Edits to a minibinder against a Gluconobacter IclR-ED domain

The binder covered a surface made of an exposed strand edge, a group of largely polar loops and a pair of phenylalanines on a helix. This surface belonged to the target, an IclR-ED domain-containing protein from Gluconobacter, whose sequence here may represent just one domain. All the structures and binding outcomes below were computed, and none was measured.

Target sequence: MFQETHETVDFSTVYGKEVTFIEKIHSDQEIRVVPKSGRPMPLHAMSNGKAMLSMMSKSEIQSLLGSQPLKMTPHTKTNVKDILNEIETVKATGYAYDFEEHSEGVCCIASPIVIPGHRPYAISITVPFFRFKKNIPLFQESLNRCKNKIELF

Starting minibinder, 89 residues: GRRYTLYEVNLEFDKKKRTLEVESTYYDDDDPDEPYSSYFTLELSSNKKFKKALKLYYDHYKERYGDELTIESYDNDDKSIHRYTIRIR

Modelled complex:
Amino acid sequence: MFQETHETVDFSTVYGKEVTFIEKIHSDQEIRVVPKSGRPMPLHAMSNGKAMLSMMSKSEIQSLLGSQPLKMTPHTKTNVKDILNEIETVKATGYAYDFEEHSEGVCCIASPIVIPGHRPYAISITVPFFRFKKNIPLFQESLNRCKNKIELF
Amino acid sequence: GRRYTLYEVNLEFDKKKRTLEVESTYYDDDDPDEPYSSYFTLELSSNKKFKKALKLYYDHYKERYGDELTIESYDNDDKSIHRYTIRIR
Repeated sequence: MFQETHETVDFSTVYGKEVTFIEKIHSDQEIRVVPKSGRPMPLHAMSNGKAMLSMMSKSEIQSLLGSQPLKMTPHTKTNVKDILNEIETVKATGYAYDFEEHSEGVCCIASPIVIPGHRPYAISITVPFFRFKKNIPLFQESLNRCKNKIELF
Repeated sequence: GRRYTLYEVNLEFDKKKRTLEVESTYYDDDDPDEPYSSYFTLELSSNKKFKKALKLYYDHYKERYGDELTIESYDNDDKSIHRYTIRIR
């Protein structure tokens, strides 16, 4: 995946009520997003989080979100009904998006990774806003190839 | 009701690390005493990319929050650190 996009790639899971990263390959682009420690990683504001929520029941999602989902930017969805509707779209399309919902200026796309008998996983691509929209088809193809390779095991 | 409004964006360029840290602060008009911040860091392949990164992000905020945004720079004791603030006039 990294060789196809040259963007930061994350493999992640859920721990407690947040996204937890398992593996990360950093972008080699001239301007790239780098990781920070110590910030909230809420499931509803991150593409990998939304991808993992799409693998859960509605009641499980509601339990993880609580009554007042954290707002990170003006773009974060915090209404539980709207979040649930977005998760249904993720189930139907196979892709979850973060359009500057976690950090203004940063966009992400993710796919759920289904491994029977395992906790939810996701694979995701993190990009500065100015390289995101024009490359979505490439990111989708790369995510699909990576997902298929992982899930064959 | 009210919307979250951009209060300011603080940017810090560190020439030694080749990083541009961006922190955006917002407040809810209904509860102005509890501001929110989001932040991220960019790493640059060289210090020459700083002006490109700064321009891309300043223009992005200006397009989104309006032409009244201004950017101010600050002198620092450490000459390798450059700080900027974007805010609504």

In the starting model, the binder's third strand ran along the target's strand edge, with binder T41 and E43 making backbone hydrogen bonds to target V34 and R32. The binder's first helix lay across target I31, F129 and F130 and reached the acidic pair E100 and E104. Each trial was made from, and compared with, the best design so far, which I call the reference.

In trial 1, when S45M+K49R was made, the binder was predicted to bind far worse. Both original residues had held target E30, S45 by a backbone hydrogen bond from a loop and K49 by a salt bridge from the helix. Arginine kept the charge, but the variant could not be placed reliably, so neither edit could be singled out.

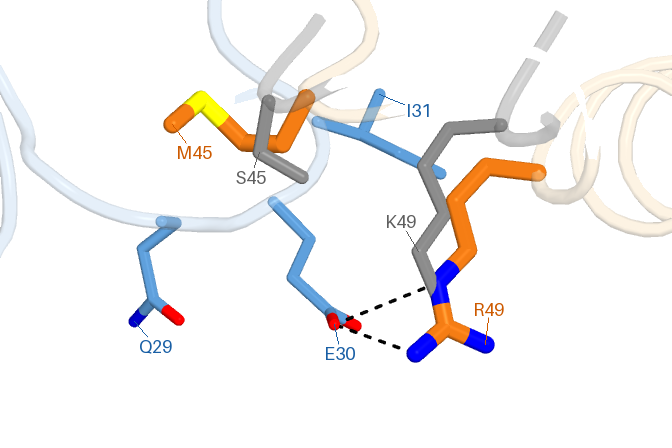
Binder edits S45M+K49R near target Q29, E30 and I31, with old side chains gray, new ones orange and target residues blue. Dashes in these pictures mark polar contacts in a single prediction; the text follows the consensus of the predictions, so the two can differ.

Trial 2 introduced Y4D+Y57I, and what came back was essentially no shift in predicted binding. On the first strand, D4 traded the tyrosine's packing against target K71 and P74 for a salt bridge to K71. On the helix, Y57 had hydrogen-bonded to the backbone of target G105 and rested against F129 and F130, whereas I57 only grazed F129. Some packing was lost elsewhere, while binder S38 gained a hydrogen bond to the backbone of target E104. Gains and losses may have cancelled, and the edits were not kept.

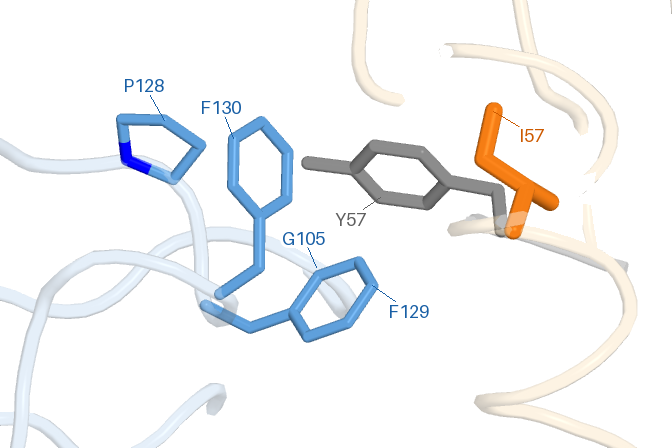
Binder edit Y57I beside target G105, P128, F129 and F130.

Predicted binding with F40E, in trial 3, worsened sharply. From the third strand, the phenylalanine had lain against target S103, G105 and V106. No dependable pose emerged for the glutamate, probably because it replaced a large nonpolar ring with a charge that is costly to bury.

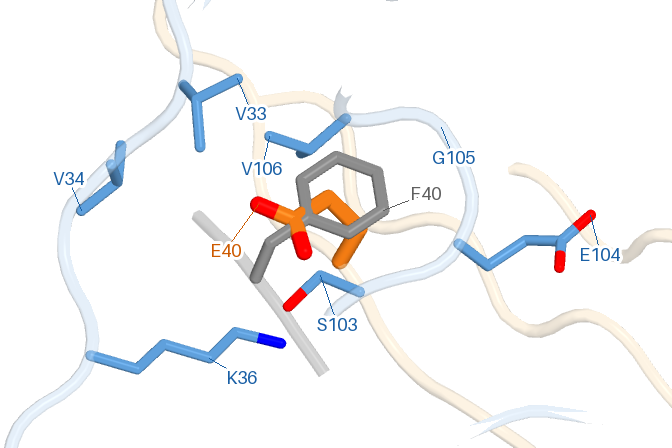
Binder edit F40E among target V33, S103, G105 and V106.

With Y4W+L56G in trial 4, the binder's modelled hold on the target loosened greatly. Y4 had touched target K71 and P74, and L56 on the helix had met target F130. Glycine removes that side chain and tends to destabilize helices, a plausible cause, although without a trustworthy pose the bulkier tryptophan could not be excluded.

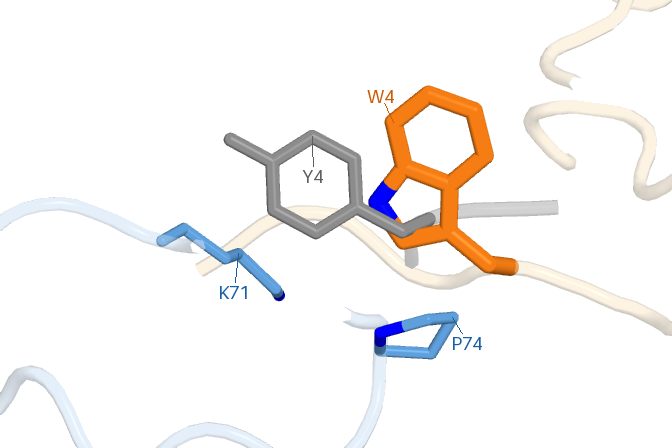
Binder edit Y4W next to target K71 and P74.

When R64Q was made in trial 5, the binder was expected to bind much worse. This helix arginine had formed salt bridges with target E100 and E104 and a hydrogen bond with H75. Glutamine is shorter and neutral, and the variant had no well-defined placement, which suggested that the acidic patch needed a long, positive partner.

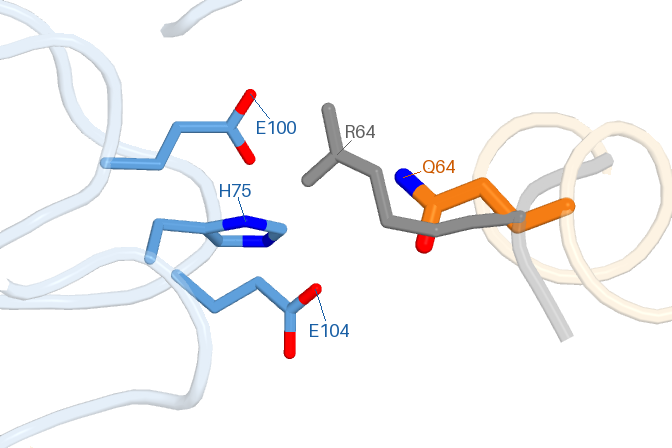
Binder edit R64Q, overlaid on the reference pose, with target H75, E100 and E104.

Introducing S45K+K52F in trial 6 brought a steep decline in computed binding. S45 had sat against target E30, and K52 on the helix had leaned on target I31. A lysine near a glutamate and a ring near an isoleucine both sound reasonable, yet no convincing complex formed, and the old contacts did not explain why.

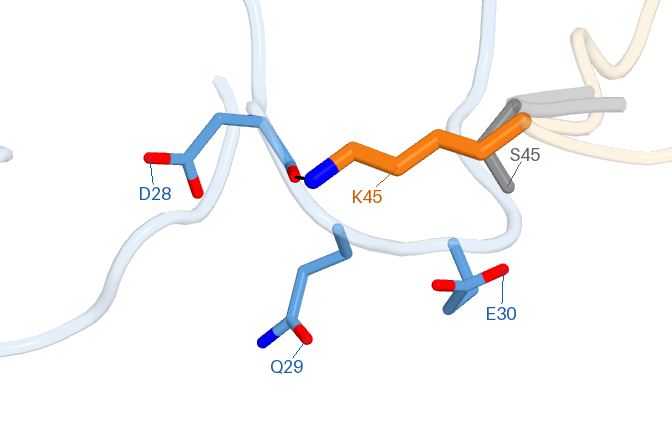
Binder edit S45K beside target D28, Q29 and E30.

In trial 7, modelled binding with Y39E+F40D worsened severely. Binder Y39 had lain against target K36 and R39, where an acid might seem welcome, but the second edit removed the ring that covered target S103, G105 and V106. The pose became uncertain. Given the result of F40E, the acid at position 40 may have been enough.

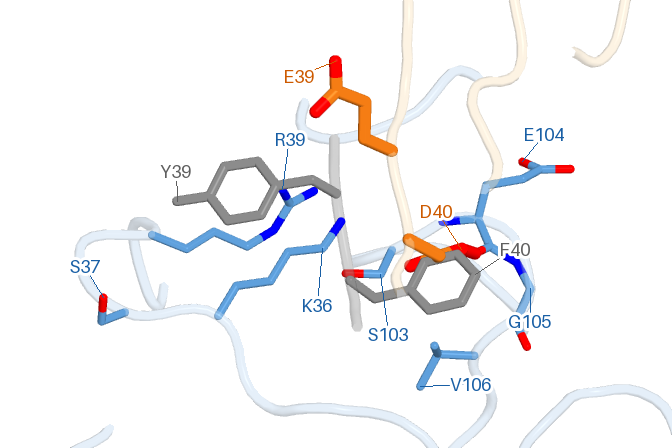
Binder edits Y39E+F40D with target K36, R39, S103, G105 and V106.

With E43D in trial 8, the predicted hold loosened drastically. Besides pairing its backbone with target R32, E43 had made a salt bridge to that arginine and packed against both it and target V34. Aspartate carries the same charge on a side chain one carbon shorter and is less suited to strands. Either difference could account for the lack of a reliable pose.

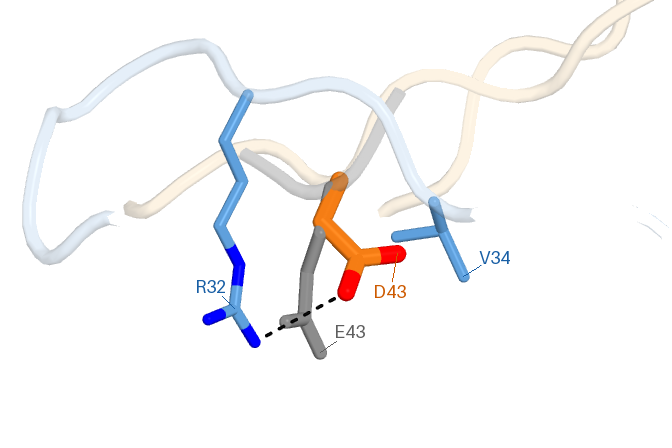
Binder edit E43D opposite target R32 and V34.

When F40E+H60I was made in trial 9, the binder was predicted to bind far worse. H60 on the helix had hydrogen-bonded to target E100 and touched F129, and an isoleucine side chain cannot make that bond. But F40E alone had already left the pose unresolved, so this trial said little about position 60.

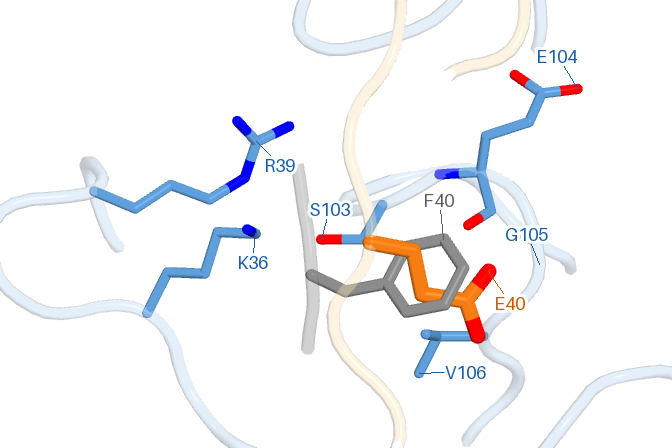
Binder edit F40E near target K36, R39, S103 and V106.

Trial 10 introduced L44E, and the result was a large decline in predicted binding. L44, at the end of the third strand, had joined binder L42 and A53 in nonpolar packing around target I31. A carboxylate would probably be poorly tolerated in that company, and the model found no credible placement.

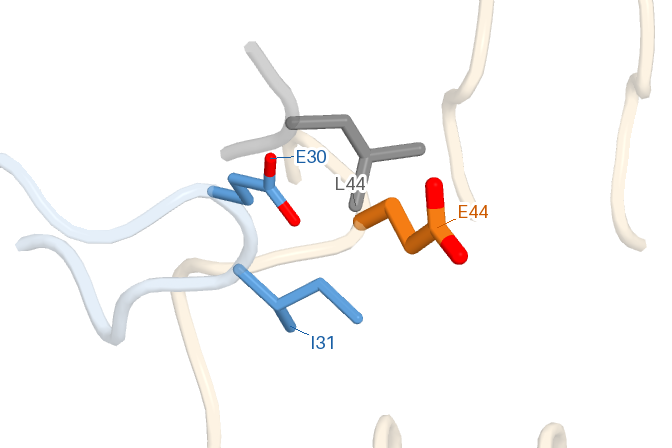
Binder edit L44E, overlaid on the reference pose, with target E30 and I31.

Computed binding with S38L, in trial 11, worsened greatly. This third-strand serine had only brushed target M72, T73, H102, S103 and E104. Light contact with so many neighbours can mean a confined space, so leucine may have been too large, though there was no firm pose in which to check.

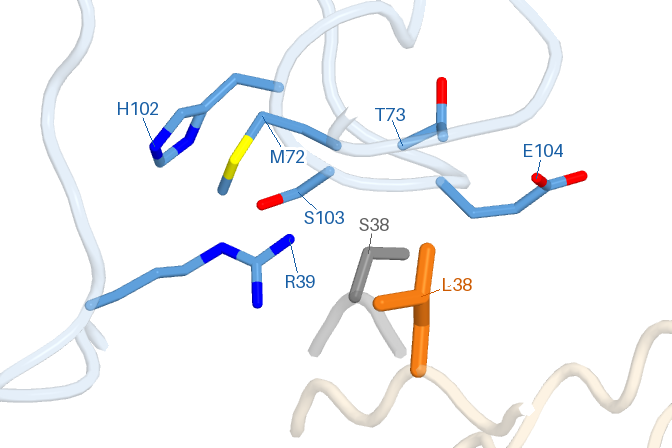
Binder edit S38L among target M72, T73, H102, S103 and E104.

With L56I in trial 12, the modelled hold tightened. Leucine had reached only target F130, while isoleucine lay against both F129 and F130, so moving the branch point seemed to give a better fit to the aromatic pair. The gain came even though binder H60 stopped packing against target E100 and binder R18 drew close to the like-charged target R32. This variant replaced the starting design as the reference.

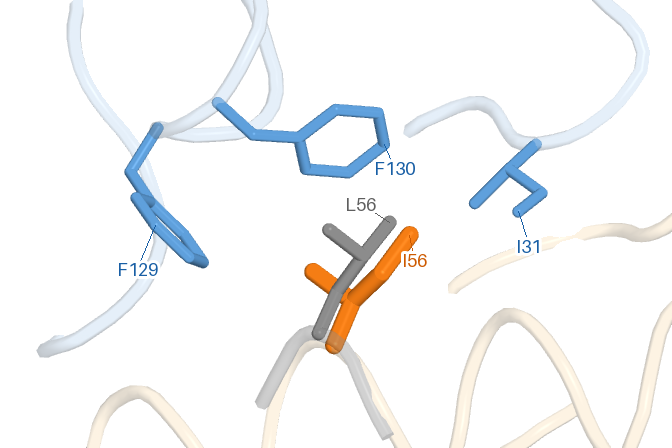
Binder edit L56I beside target I31, F129 and F130.

When Y36I+Y39S was made in trial 13, the binder was expected to bind worse. On the third strand, I36 kept the tyrosine's contacts with target K71 and T73 but lost M72, while S39 added hydrogen bonds to target K36 and R39. Binder Y4 picked up packing against target K71, but binder D28 lost its salt bridge to that lysine and binder Y57 lost target F130. The new bonds apparently did not repay the losses, and both edits were dropped.

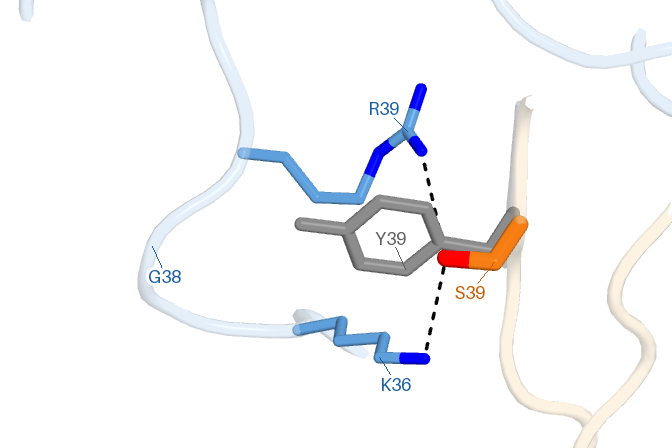
Binder edit Y39S next to target K36, G38 and R39.

Introducing Y39D+R64M in trial 14 gave a sharp decline in modelled binding. Aspartate removed the ring that had rested on target K36, and methionine could not replace the arginine's salt bridges to target E100 and E104. The new contacts could not be established. The result resembled that of R64Q, although Y39D may have contributed.

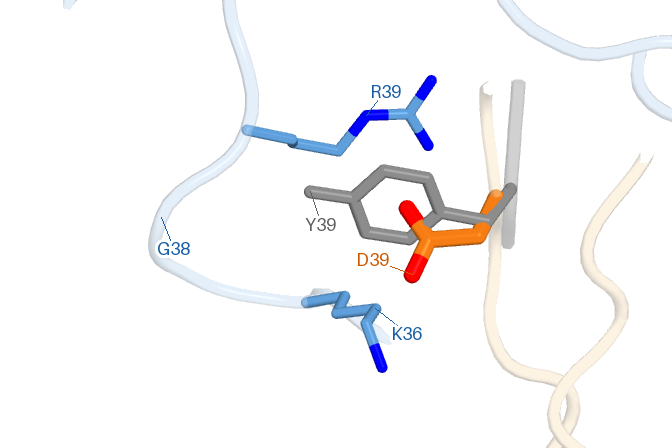
Binder edit Y39D, overlaid on the reference pose, with target K36, G38 and R39.

In trial 15, predicted binding with Y26K+R64E worsened drastically. Y26, on the second strand, had lain against target P74 and hydrogen-bonded to E104, an acid that binder R64 also engaged. No reliable complex emerged. Repulsion between the new glutamate and the target's acidic pair was a likely cause, but could not be separated from the loss of the tyrosine.

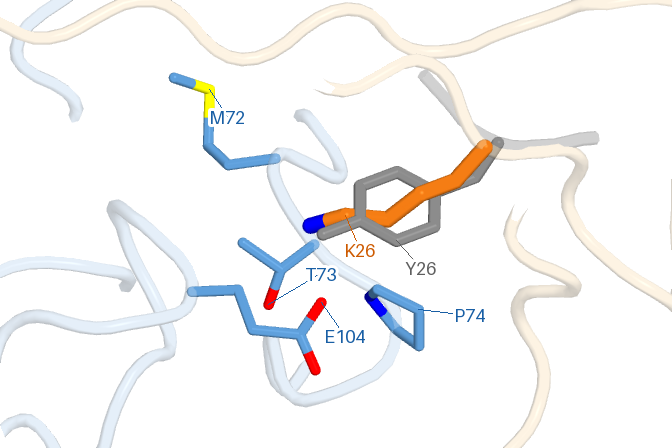
Binder edit Y26K, overlaid on the reference pose, with target M72, T73, P74 and E104.

With T41I+Y61F in trial 16, the computed hold tightened. Isoleucine, beta-branched like threonine and well suited to a strand, kept the backbone pairing and packing with target V34 and also reached K36. On the helix, F61 lay against target E104 as the tyrosine had, so the hydroxyl appeared dispensable. The added nonpolar contact may have helped, but neither edit was tested alone. Both were carried forward.

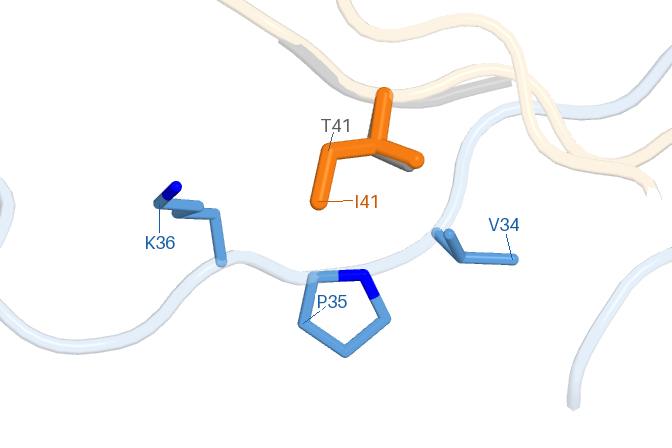
Binder edit T41I alongside target V34, P35 and K36.

When Y39P+E68D was made in trial 17, the binder was predicted to bind better. Proline kept the contact with target K36 and the backbone hydrogen bond to target R39, but gave up packing against R39 and the bond to S103. Binder Y36 gained target P74, binder S38 bonded to the backbone of target H102, and binder Y57 lost target F130. Proline may have fixed the strand in a favorable shape. Loop position 68 made no lasting target contact before or after, though an indirect effect remained possible. Both edits entered the reference.

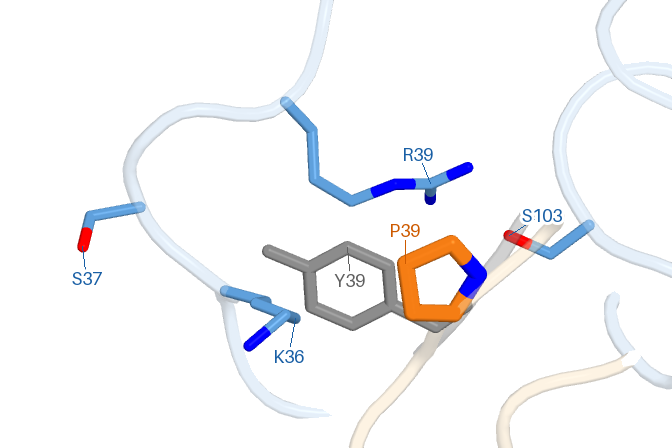
Binder edit Y39P with target K36, S37, R39 and S103.

Trial 18 introduced K49L+Y74E, and what followed was a decline in predicted binding. Leucine still touched target E30 but could not form the lysine's salt bridge. Binder Y57 regained target F130, while binder Y36 lost target P74. Binder position 74, on the fourth strand, had no persistent target contact in either form, so the missing salt bridge was the more obvious suspect, though not a proven one. Neither edit was kept.

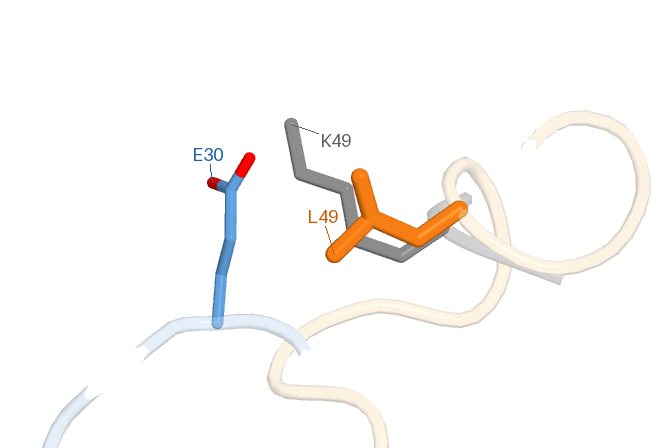
Binder edit K49L facing target E30.

The best design overall came from trial 17 and carried Y39P+T41I+L56I+Y61F+E68D. It was predicted to bind far better than the starting design, and its interface was modelled with confidence.

Final sequence: GRRYTLYEVNLEFDKKKRTLEVESTYYDDDDPDEPYSSPFILELSSNKKFKKALKIYYDHFKERYGDDLTIESYDNDDKSIHRYTIRIR

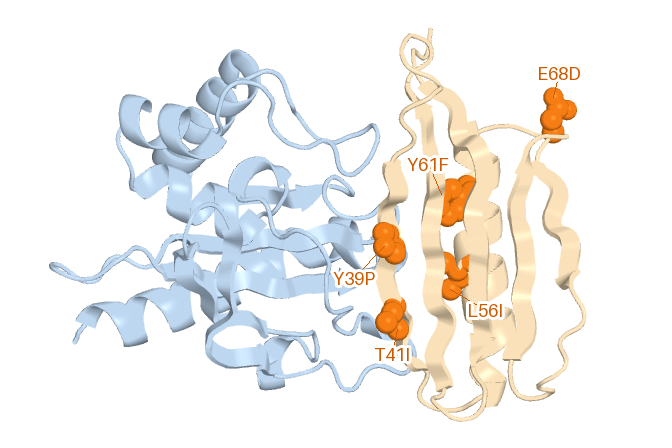
The whole final complex, with the target pale blue, the binder pale orange and the side chains changed from the start shown as orange spheres.

The predictions favored a binder strand paired with target R32 and V34, carrying a phenylalanine at 40, nonpolar side chains at 41, 42 and 44, and a full-length glutamate at 43. A small serine suited position 38, and the best design had tyrosine at 36 and proline at 39. On the helix, they favored isoleucine at 56 against target F129 and F130, arginine at 64 for target E100 and E104, and probably lysine at 49 for target E30, with binder aromatics at 26, 61 and 65 gathered around target E104.

The clearest things to avoid, each predicted from a single edit, were an acid at binder position 40 or 44, bulk at 38, a shorter acid at 43 and loss of the positive charge at 64. Glycine at 56 and large side chains at 45 also looked unfavorable, though they were only tried alongside other edits.